A binder for this site on a DUF4440 domain-containing protein had to fit a chemically mixed surface, where aromatic and aliphatic side chains lay among charged ones, many of them on loops. Covering nonpolar groups is generally favorable, but taking a charge away from water is costly unless it finds a partner.

The target sequence was: MTTQDETAVRAVIKAFIDSWNRHDMRTLAALFAEDADFVDVFGNWFNDRIAIERALTQRHATVFQNSQFTEKDVAVRFHKLDLAIVHAVIELSGAVDRQGHQLPPSLGVITSVIEGVEGGWQIIALQNTAVAAQKPPAT

The starting binder, a 65-residue minibinder with three helices, was: SSEEELFSAVRDYAKAMMNGDEISDETEKRLLSMVKKYRKENGDDSDSEEDVLRSLLKLIAKFIA

A model of the two together, with the target as the first chain:
């Protein structure tokens, strides 16, 4: 891993956020490997770039149509020279329910696996975890 | 428990909303009723439609972040 590699991996995360905020899911999906895994906060599993683009396009036509991601923190760790594990703390704002009522902002942690390939870095797996989505332990 | 039932129902509703699944008016009405009951059990005497809706939106947001 090098400083150039860390910068490149962080640029993938920035491109993800920027594409989300423009609601350009074709560009966002192009950040993923052709056979990448995307698992959302509910456990819905999309297992290639085409499925990812289709699912996110539908969501950006509805619940996320006016939403914004705000980056709060990004931690990058290289497991191998060509493999990074990234944890991004992201605030989601502007999401709406079915009637258009705006939801309050909320936090998520997006964990992604980003692989170096010829020509750059791409997301091969991504999992979103909602902060405070878990109920307290039962007593 | 009624708290566990509410959170499970909110999670299922948020998942259906995210996936673009059809959600009936009856399902939404039932969910709002559960939120109203939860608020009352937790000492909130206000049952205005606006306050109940605001509580529901807060719960949904915790599942879609």
């Amino acid at each position: 891993m090098t400083t150039q590699d860390e910068t490149a991996v962080r640029a993938v995360i920035k491109a993800f956020i920027d594409s989300w905020n423009r609601h350009d899911m074709r560009t966002l999906a192009a950040l993923f490997a052709e056979d990448a895994d995307f698992v959302d906060v509910f456990g819905n599993w999309f297992n290639d770039r085409i499925a990812i683009e289709r699912a996110l396009t539908q969501r950006h036509a509805t619940v996320f149509q006016n939403s914004q991601f705000t980056e709060k923190d990004v931690a990058v760790r290289f497991h191998k020279l060509d493999l990074a594990i990234v944890h991004a703390v992201i605030e989601l704002s502007g999401a709406v329910d079915r009637q258009g009522h705006q939801l309050p902002p909320s936090l998520g942690v997006i964990t992604s696996v980003i692989e170096g390939v010829e020509g750059g870095w791409q997301i091969i797996a991504l999992q979103n975890t909602a902060v405070a989505a878990q109920k307290p332990p039962a007593t | 428990s009624s708290e566990e039932e509410l959170f499970s129902a909110v999670r299922d509703y948020a998942k259906a909303m995210m996936n673009g699944d059809e959600i009936s008016d009856e399902t939404e009405k039932r969910l709002l009723s559960m939120v109203k009951k939860y608020r009352k059990e937790n000492g909130d005497d206000s049952d205005s439609e606006e306050d109940v809706l605001r509580s529901l939106l807060k719960l949904i947001a915790k599942f879609i972040a």

All structures here were predicted, and every verdict on binding came from scoring those models rather than from measurement. Each design was compared with the parent sequence, the most favorable one found up to that point.

The first mutation, Met17→Leu, changed a residue in binder helix 1 that rested against target Asp97. Predicted affinity increased, and this became the parent sequence. Leu17 reached target Val63 and Arg98 as well as Asp97, while binder Met18 gained contact with target Val41 and binder Asp25 formed a salt bridge with Arg98. The compact, branched side chain probably fitted better between these target loops.

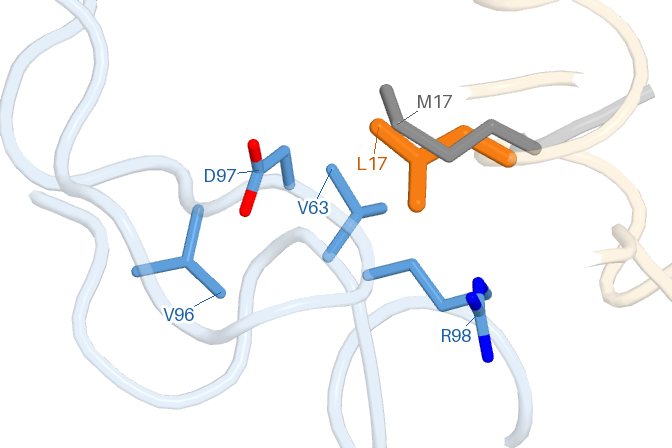
Met17→Leu beside target Val63, Val96, Asp97 and Arg98, with the old side chain gray, the new one orange and target residues blue. In every panel, a dashed line is a polar contact in that particular model; only those that persist from model to model count as bonds in the text.

In helix 3, Phe63→Glu replaced a ring that only grazed target Val41 and Phe42. The design was expected to be a much weaker binder. It could not be placed reliably on the target, so its contacts were unknown, although a carboxylate would plausibly suit these nonpolar neighbors poorly.

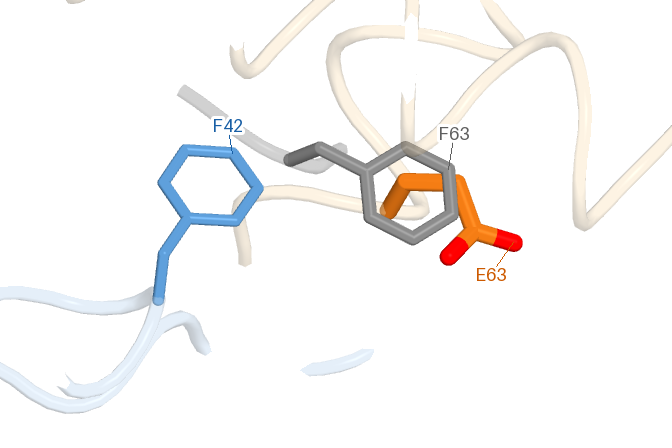
Phe63→Glu near target Phe42, with the variant superimposed on the parent's pose.

Glu28→Gln removed the charge from a helix 2 residue that formed a salt bridge with target Arg98 and a hydrogen bond with Gln99. The result was inferior by the score. The amide kept the hydrogen bond but not the salt bridge. Binder Leu17, Ile23 and Asp25 also lost interactions with Arg98, though Asp21 gained a backbone hydrogen bond to it. The acid had apparently helped position the arginine for its other partners.

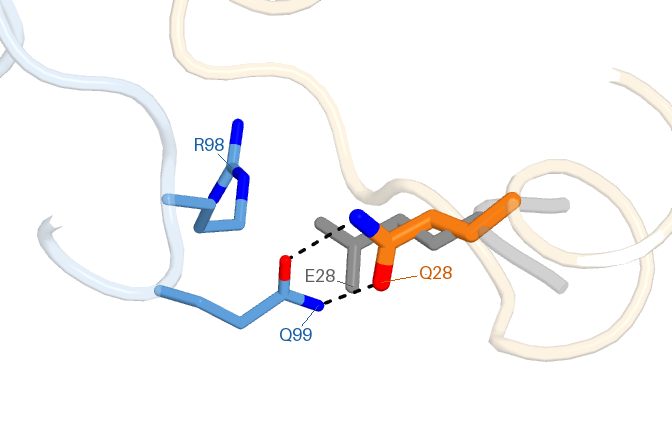
Glu28→Gln with target Arg98 and Gln99.

Phe63→Lys put a positive charge in place of the binder ring lying near target Val41 and Phe42. Predicted affinity decreased sharply. The lysine made no consistent contact with the target, and binder Ile64 parted from target Phe64. With both charges disfavored, position 63 seemed to need nonpolar character.

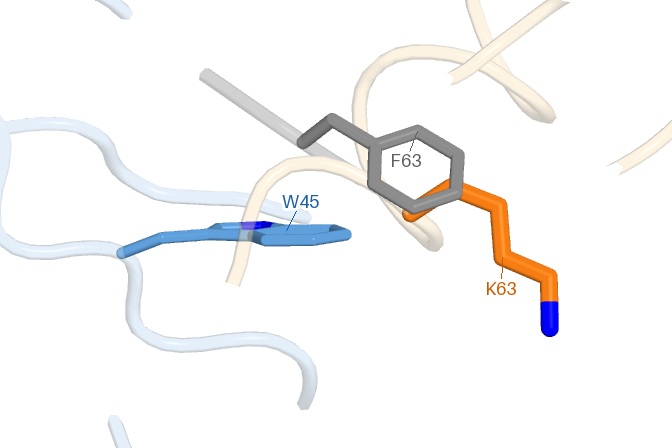
Phe63→Lys with target Trp45, the parent binder superimposed on the new pose.

Phe63→Leu exchanged the same lightly contacting ring for an aliphatic group. This design was expected to be a weaker binder, though the loss was smaller than with either charge. Leu63 brushed target Val41, Phe42 and Ala130. Binder Ile64 traded target Phe64 for Phe42, and binder Met18 lost Val41. The ring's size or shape may have supported neighboring contacts, which would explain its importance despite so little direct contact.

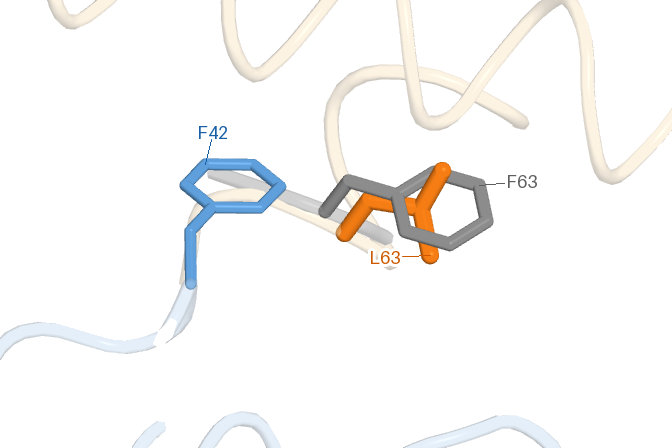
Phe63→Leu beside target Phe42.

Tyr13→Glu altered a helix 1 residue that hydrogen-bonded to the backbone of target Arg98. Predicted affinity fell. Glu13 made a salt bridge with that arginine and binder Asp21 gained a backbone hydrogen bond to it, but the Ile23 hydrogen bond and Asp25 salt bridge disappeared, as did the contact of binder Met18 with target Val41. The new ion pair seemingly displaced existing interactions instead of adding to them.

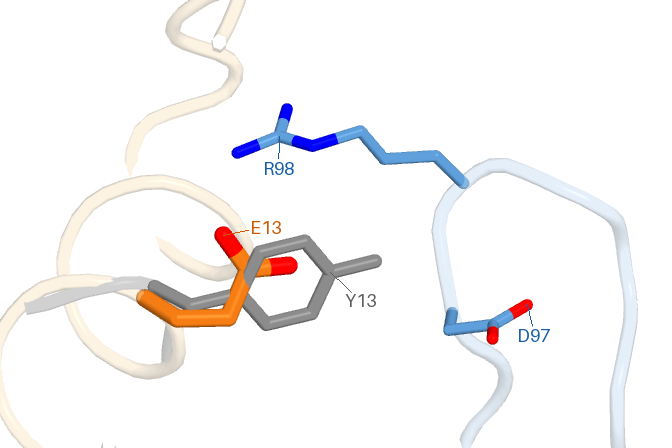
Tyr13→Glu with target Asp97 and Arg98.

Met18→Glu changed a helix 1 residue nestled among target Val41, Phe42, Arg59 and Phe64, with a backbone hydrogen bond to Arg59. The design was far inferior by the score. Glu18 kept most of these contacts and added a salt bridge with Arg59, but it lost Val41 and lay close to target Asp40. Repulsion between the acids, together with the cost of burying a charge among aromatic rings, probably outweighed the new bridge.

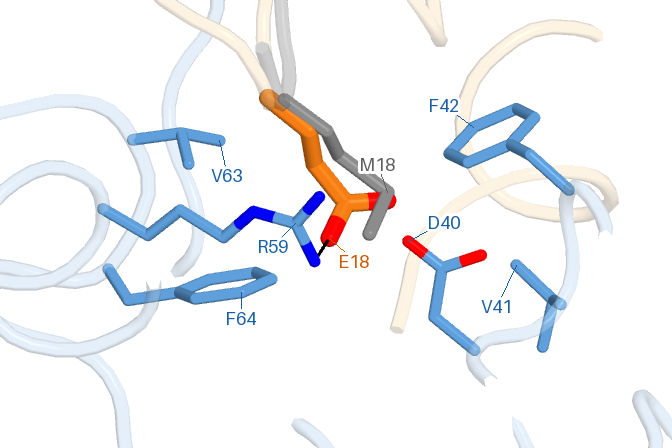
Met18→Glu among target Asp40, Val41, Phe42, Arg59, Val63 and Phe64.

Lys58→Arg exchanged one base for another in helix 3, where the lysine leaned on target Pro104. Predicted affinity was essentially unchanged, and the parent sequence was retained. The arginine only skimmed the proline, suggesting that this contact contributed little.

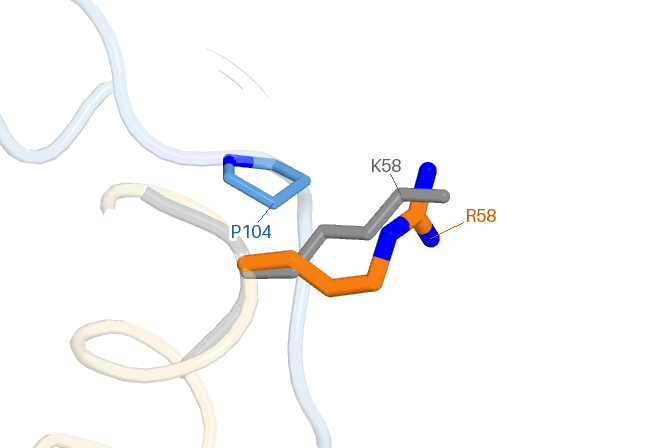
Lys58→Arg beside target Pro104.

Leu17→Arg placed a long, charged side chain where the binder's leucine met target Val63, Asp97 and Arg98. A much weaker binder was expected. The model gave no trustworthy arrangement of the complex. Although Asp97 offered an opposite charge, crowding and the nearness of Arg98 may have made the space unsuitable.

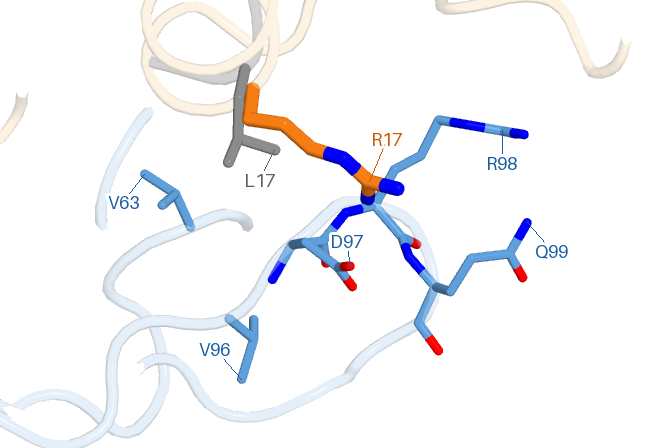
Leu17→Arg, superimposed on the parent's pose, near target Val63, Val96, Asp97, Arg98 and Gln99.

Leu17→Phe introduced an aromatic ring against the same target residues. Predicted affinity dropped steeply. Phe17 retained the leucine's partners and added target Val96, but binder Met18 lost target Val41 and binder Ile64 shifted from target Phe64 to Phe42. The ring may have wedged the surfaces out of register. Taken together, the variants at position 17 suggested room for only a moderately sized nonpolar group.

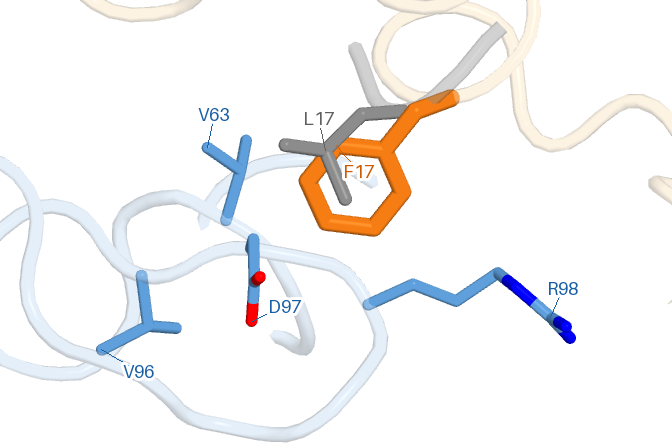
Leu17→Phe with target Val63, Val96, Asp97 and Arg98.

Lys58→Ser shortened and neutralized the binder side chain that lay against target Pro104. By the score, the design was comparable to the parent sequence, which stayed in place. Serine made only glancing contact with the proline, and a hydrogen bond appeared between the backbones of binder Lys62 and target Ala133. Neither length nor charge seemed important at position 58.

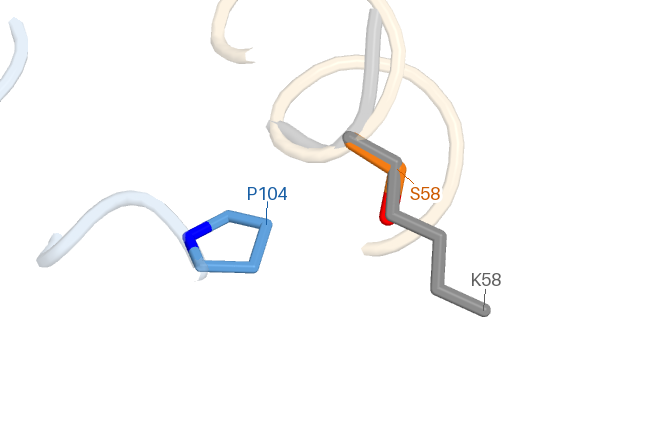
Lys58→Ser beside target Pro104.

In the loop after helix 1, Ile23→Phe enlarged a residue that touched target Arg98 and bonded to it through its own backbone. Predicted affinity decreased. Both interactions survived, while binder Leu57 lost contact with target Asp97. Aromatic rings often pair well with arginine, and these contacts did not clearly explain the decline.

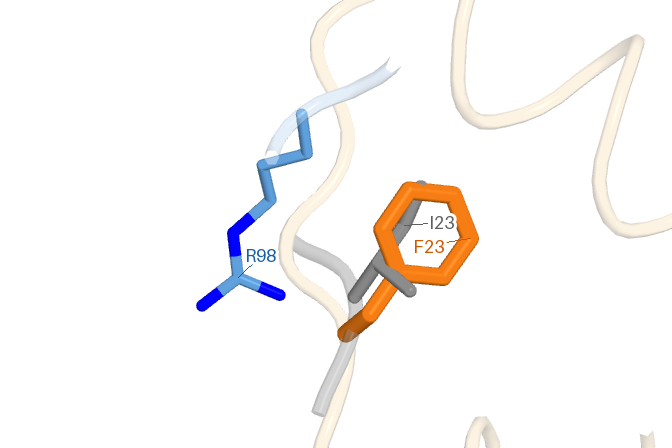
Ile23→Phe beside target Arg98.

Arg11→Tyr replaced a helix 1 residue that lay against target Phe42. The design was expected to be a stronger binder and became the parent sequence, now carrying Leu17 and Tyr11. The tyrosine touched the same phenylalanine, and binder Lys58 lost its contact with target Pro104. No new partner accounted for the gain, but a rigid aromatic ring may have covered Phe42 better than a flexible, charged chain.

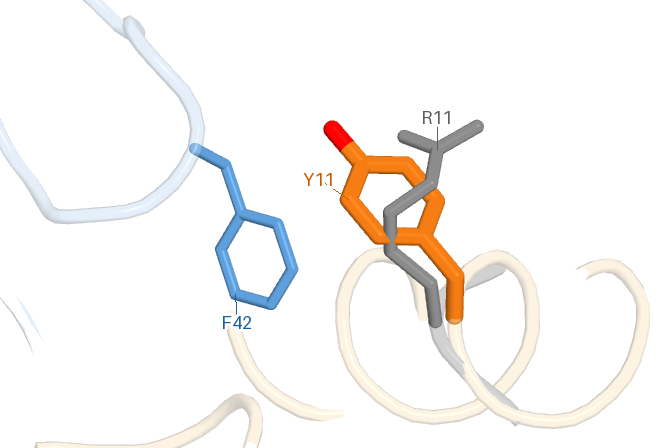
Arg11→Tyr beside target Phe42.

Gly20→Asn added a side chain at a binder loop position that just reached target Gln58. Predicted affinity held roughly steady, and the mutation was not kept. Asn20 lay marginally against target Gln58 and Thr62, apparently too peripheral to matter.

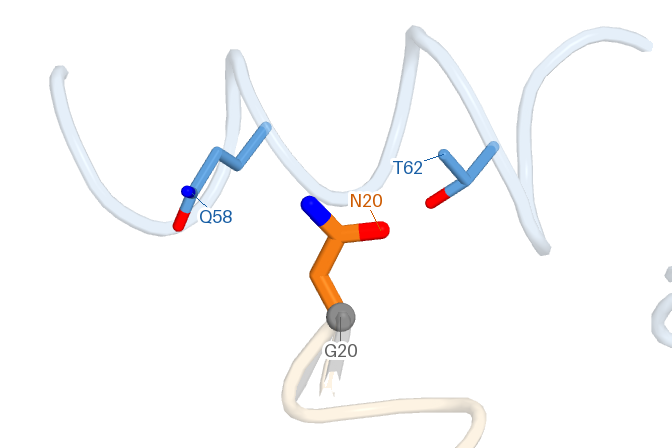
Gly20→Asn near target Gln58 and Thr62.

At the binder's C-terminus, Ala65→His replaced a residue that touched target Ala130 and made a backbone hydrogen bond to Asn128. This design was superior by the score, and His65 joined Leu17 and Tyr11 in the parent sequence. The histidine settled among target Phe69, Ile90, Leu92, Leu107, Gly108 and Ile110. It hydrogen-bonded to the backbones of Ile90 and Gly108, and to Asn128 through both its side chain and its backbone. Binder Met18 also gained contact with target Asp40. The imidazole probably suited this pocket on the target's strands because it could fill nonpolar space while satisfying the polar groups within it.

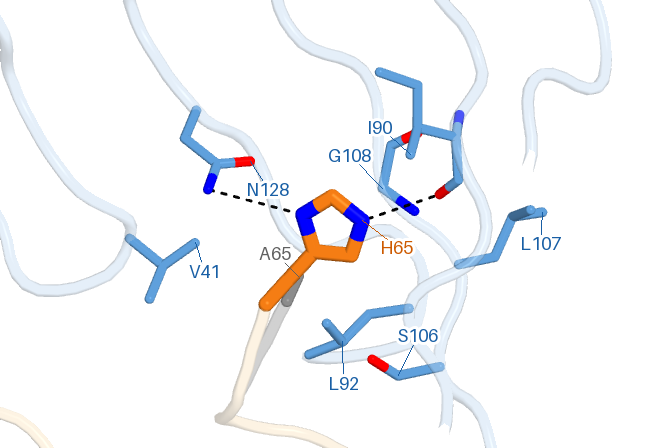
Ala65→His among target Val41, Ile90, Leu92, Ser106, Leu107, Gly108 and Asn128.

Ala61→Phe enlarged a helix 3 residue that sat against target Pro104. Predicted affinity decreased greatly. The ring spread across target Leu103, Pro104, Pro105, Ser106 and Ala133, but binder Phe7 lost target Pro136, binder Tyr13 lost its hydrogen bond to Arg98, and binder Glu28 no longer lay closely against that arginine. The added bulk probably pushed the partners apart elsewhere.

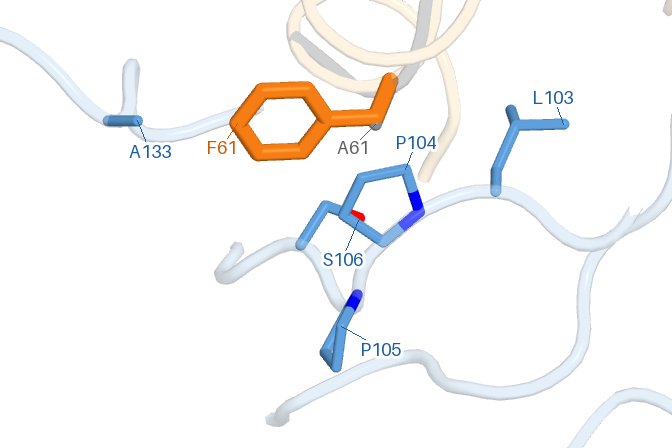
Ala61→Phe with target Leu103, Pro104, Pro105, Ser106 and Ala133.

Lys15→Ala trimmed a helix 1 side chain that contacted target Phe42. The design was expected to bind about as well as the parent sequence and was not adopted. Alanine still reached Phe42, so the lysine's length and charge appeared dispensable. Binder Phe7 lost target Pro136 and binder Met18 lost target Asp40 and Val41, without evident penalty.

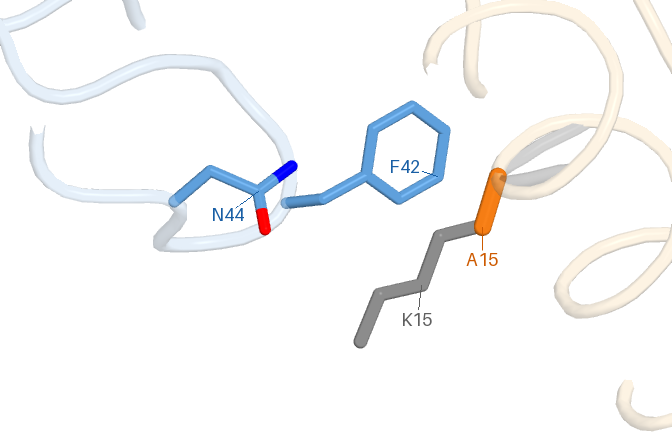
Lys15→Ala near target Phe42 and Asn44.

The best design overall combined Met17→Leu, Arg11→Tyr and Ala65→His. It was expected to be a much stronger binder than the starting sequence, and its interface was modelled with confidence.

Its sequence was: SSEEELFSAVYDYAKALMNGDEISDETEKRLLSMVKKYRKENGDDSDSEEDVLRSLLKLIAKFIH

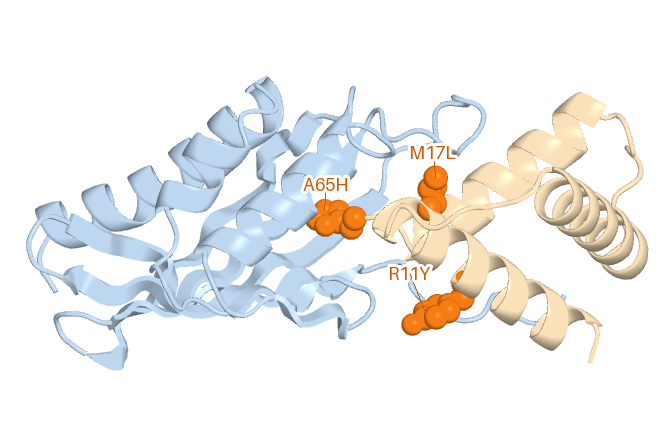
The final complex, with the target pale blue, the binder pale orange and the side chains that differ from the start as orange spheres.

The predictions favored a binder that engaged the target in three places. Around target Phe42, they preferred aromatic residues at binder positions 11 and 63, and methionine over an acid at 18. Binder Ala14 and Ile64 completed this nonpolar cover, and Asn19 hydrogen-bonded to target Asn44 and Arg59, though these three binder positions were never varied. Along the target loop bearing Arg98, the favored binder residues were a compact leucine at 17, tyrosine at 13, isoleucine at 23 and an acid at 28, with Asp25 supplying another salt bridge. In the pocket lined by target Ile90, Leu92 and Gly108, the preference was for histidine at binder position 65, a ring able to form hydrogen bonds.

Binder positions 15, 20 and 58 tolerated the changes tried. The predictions disfavored either charge at 63, acids at 13 and 18, loss of the acid at 28, arginine at 17, and phenylalanine at 17, 23 or 61. A new salt bridge or a broader contact was no guarantee of higher predicted affinity, especially when it disturbed interactions already in place.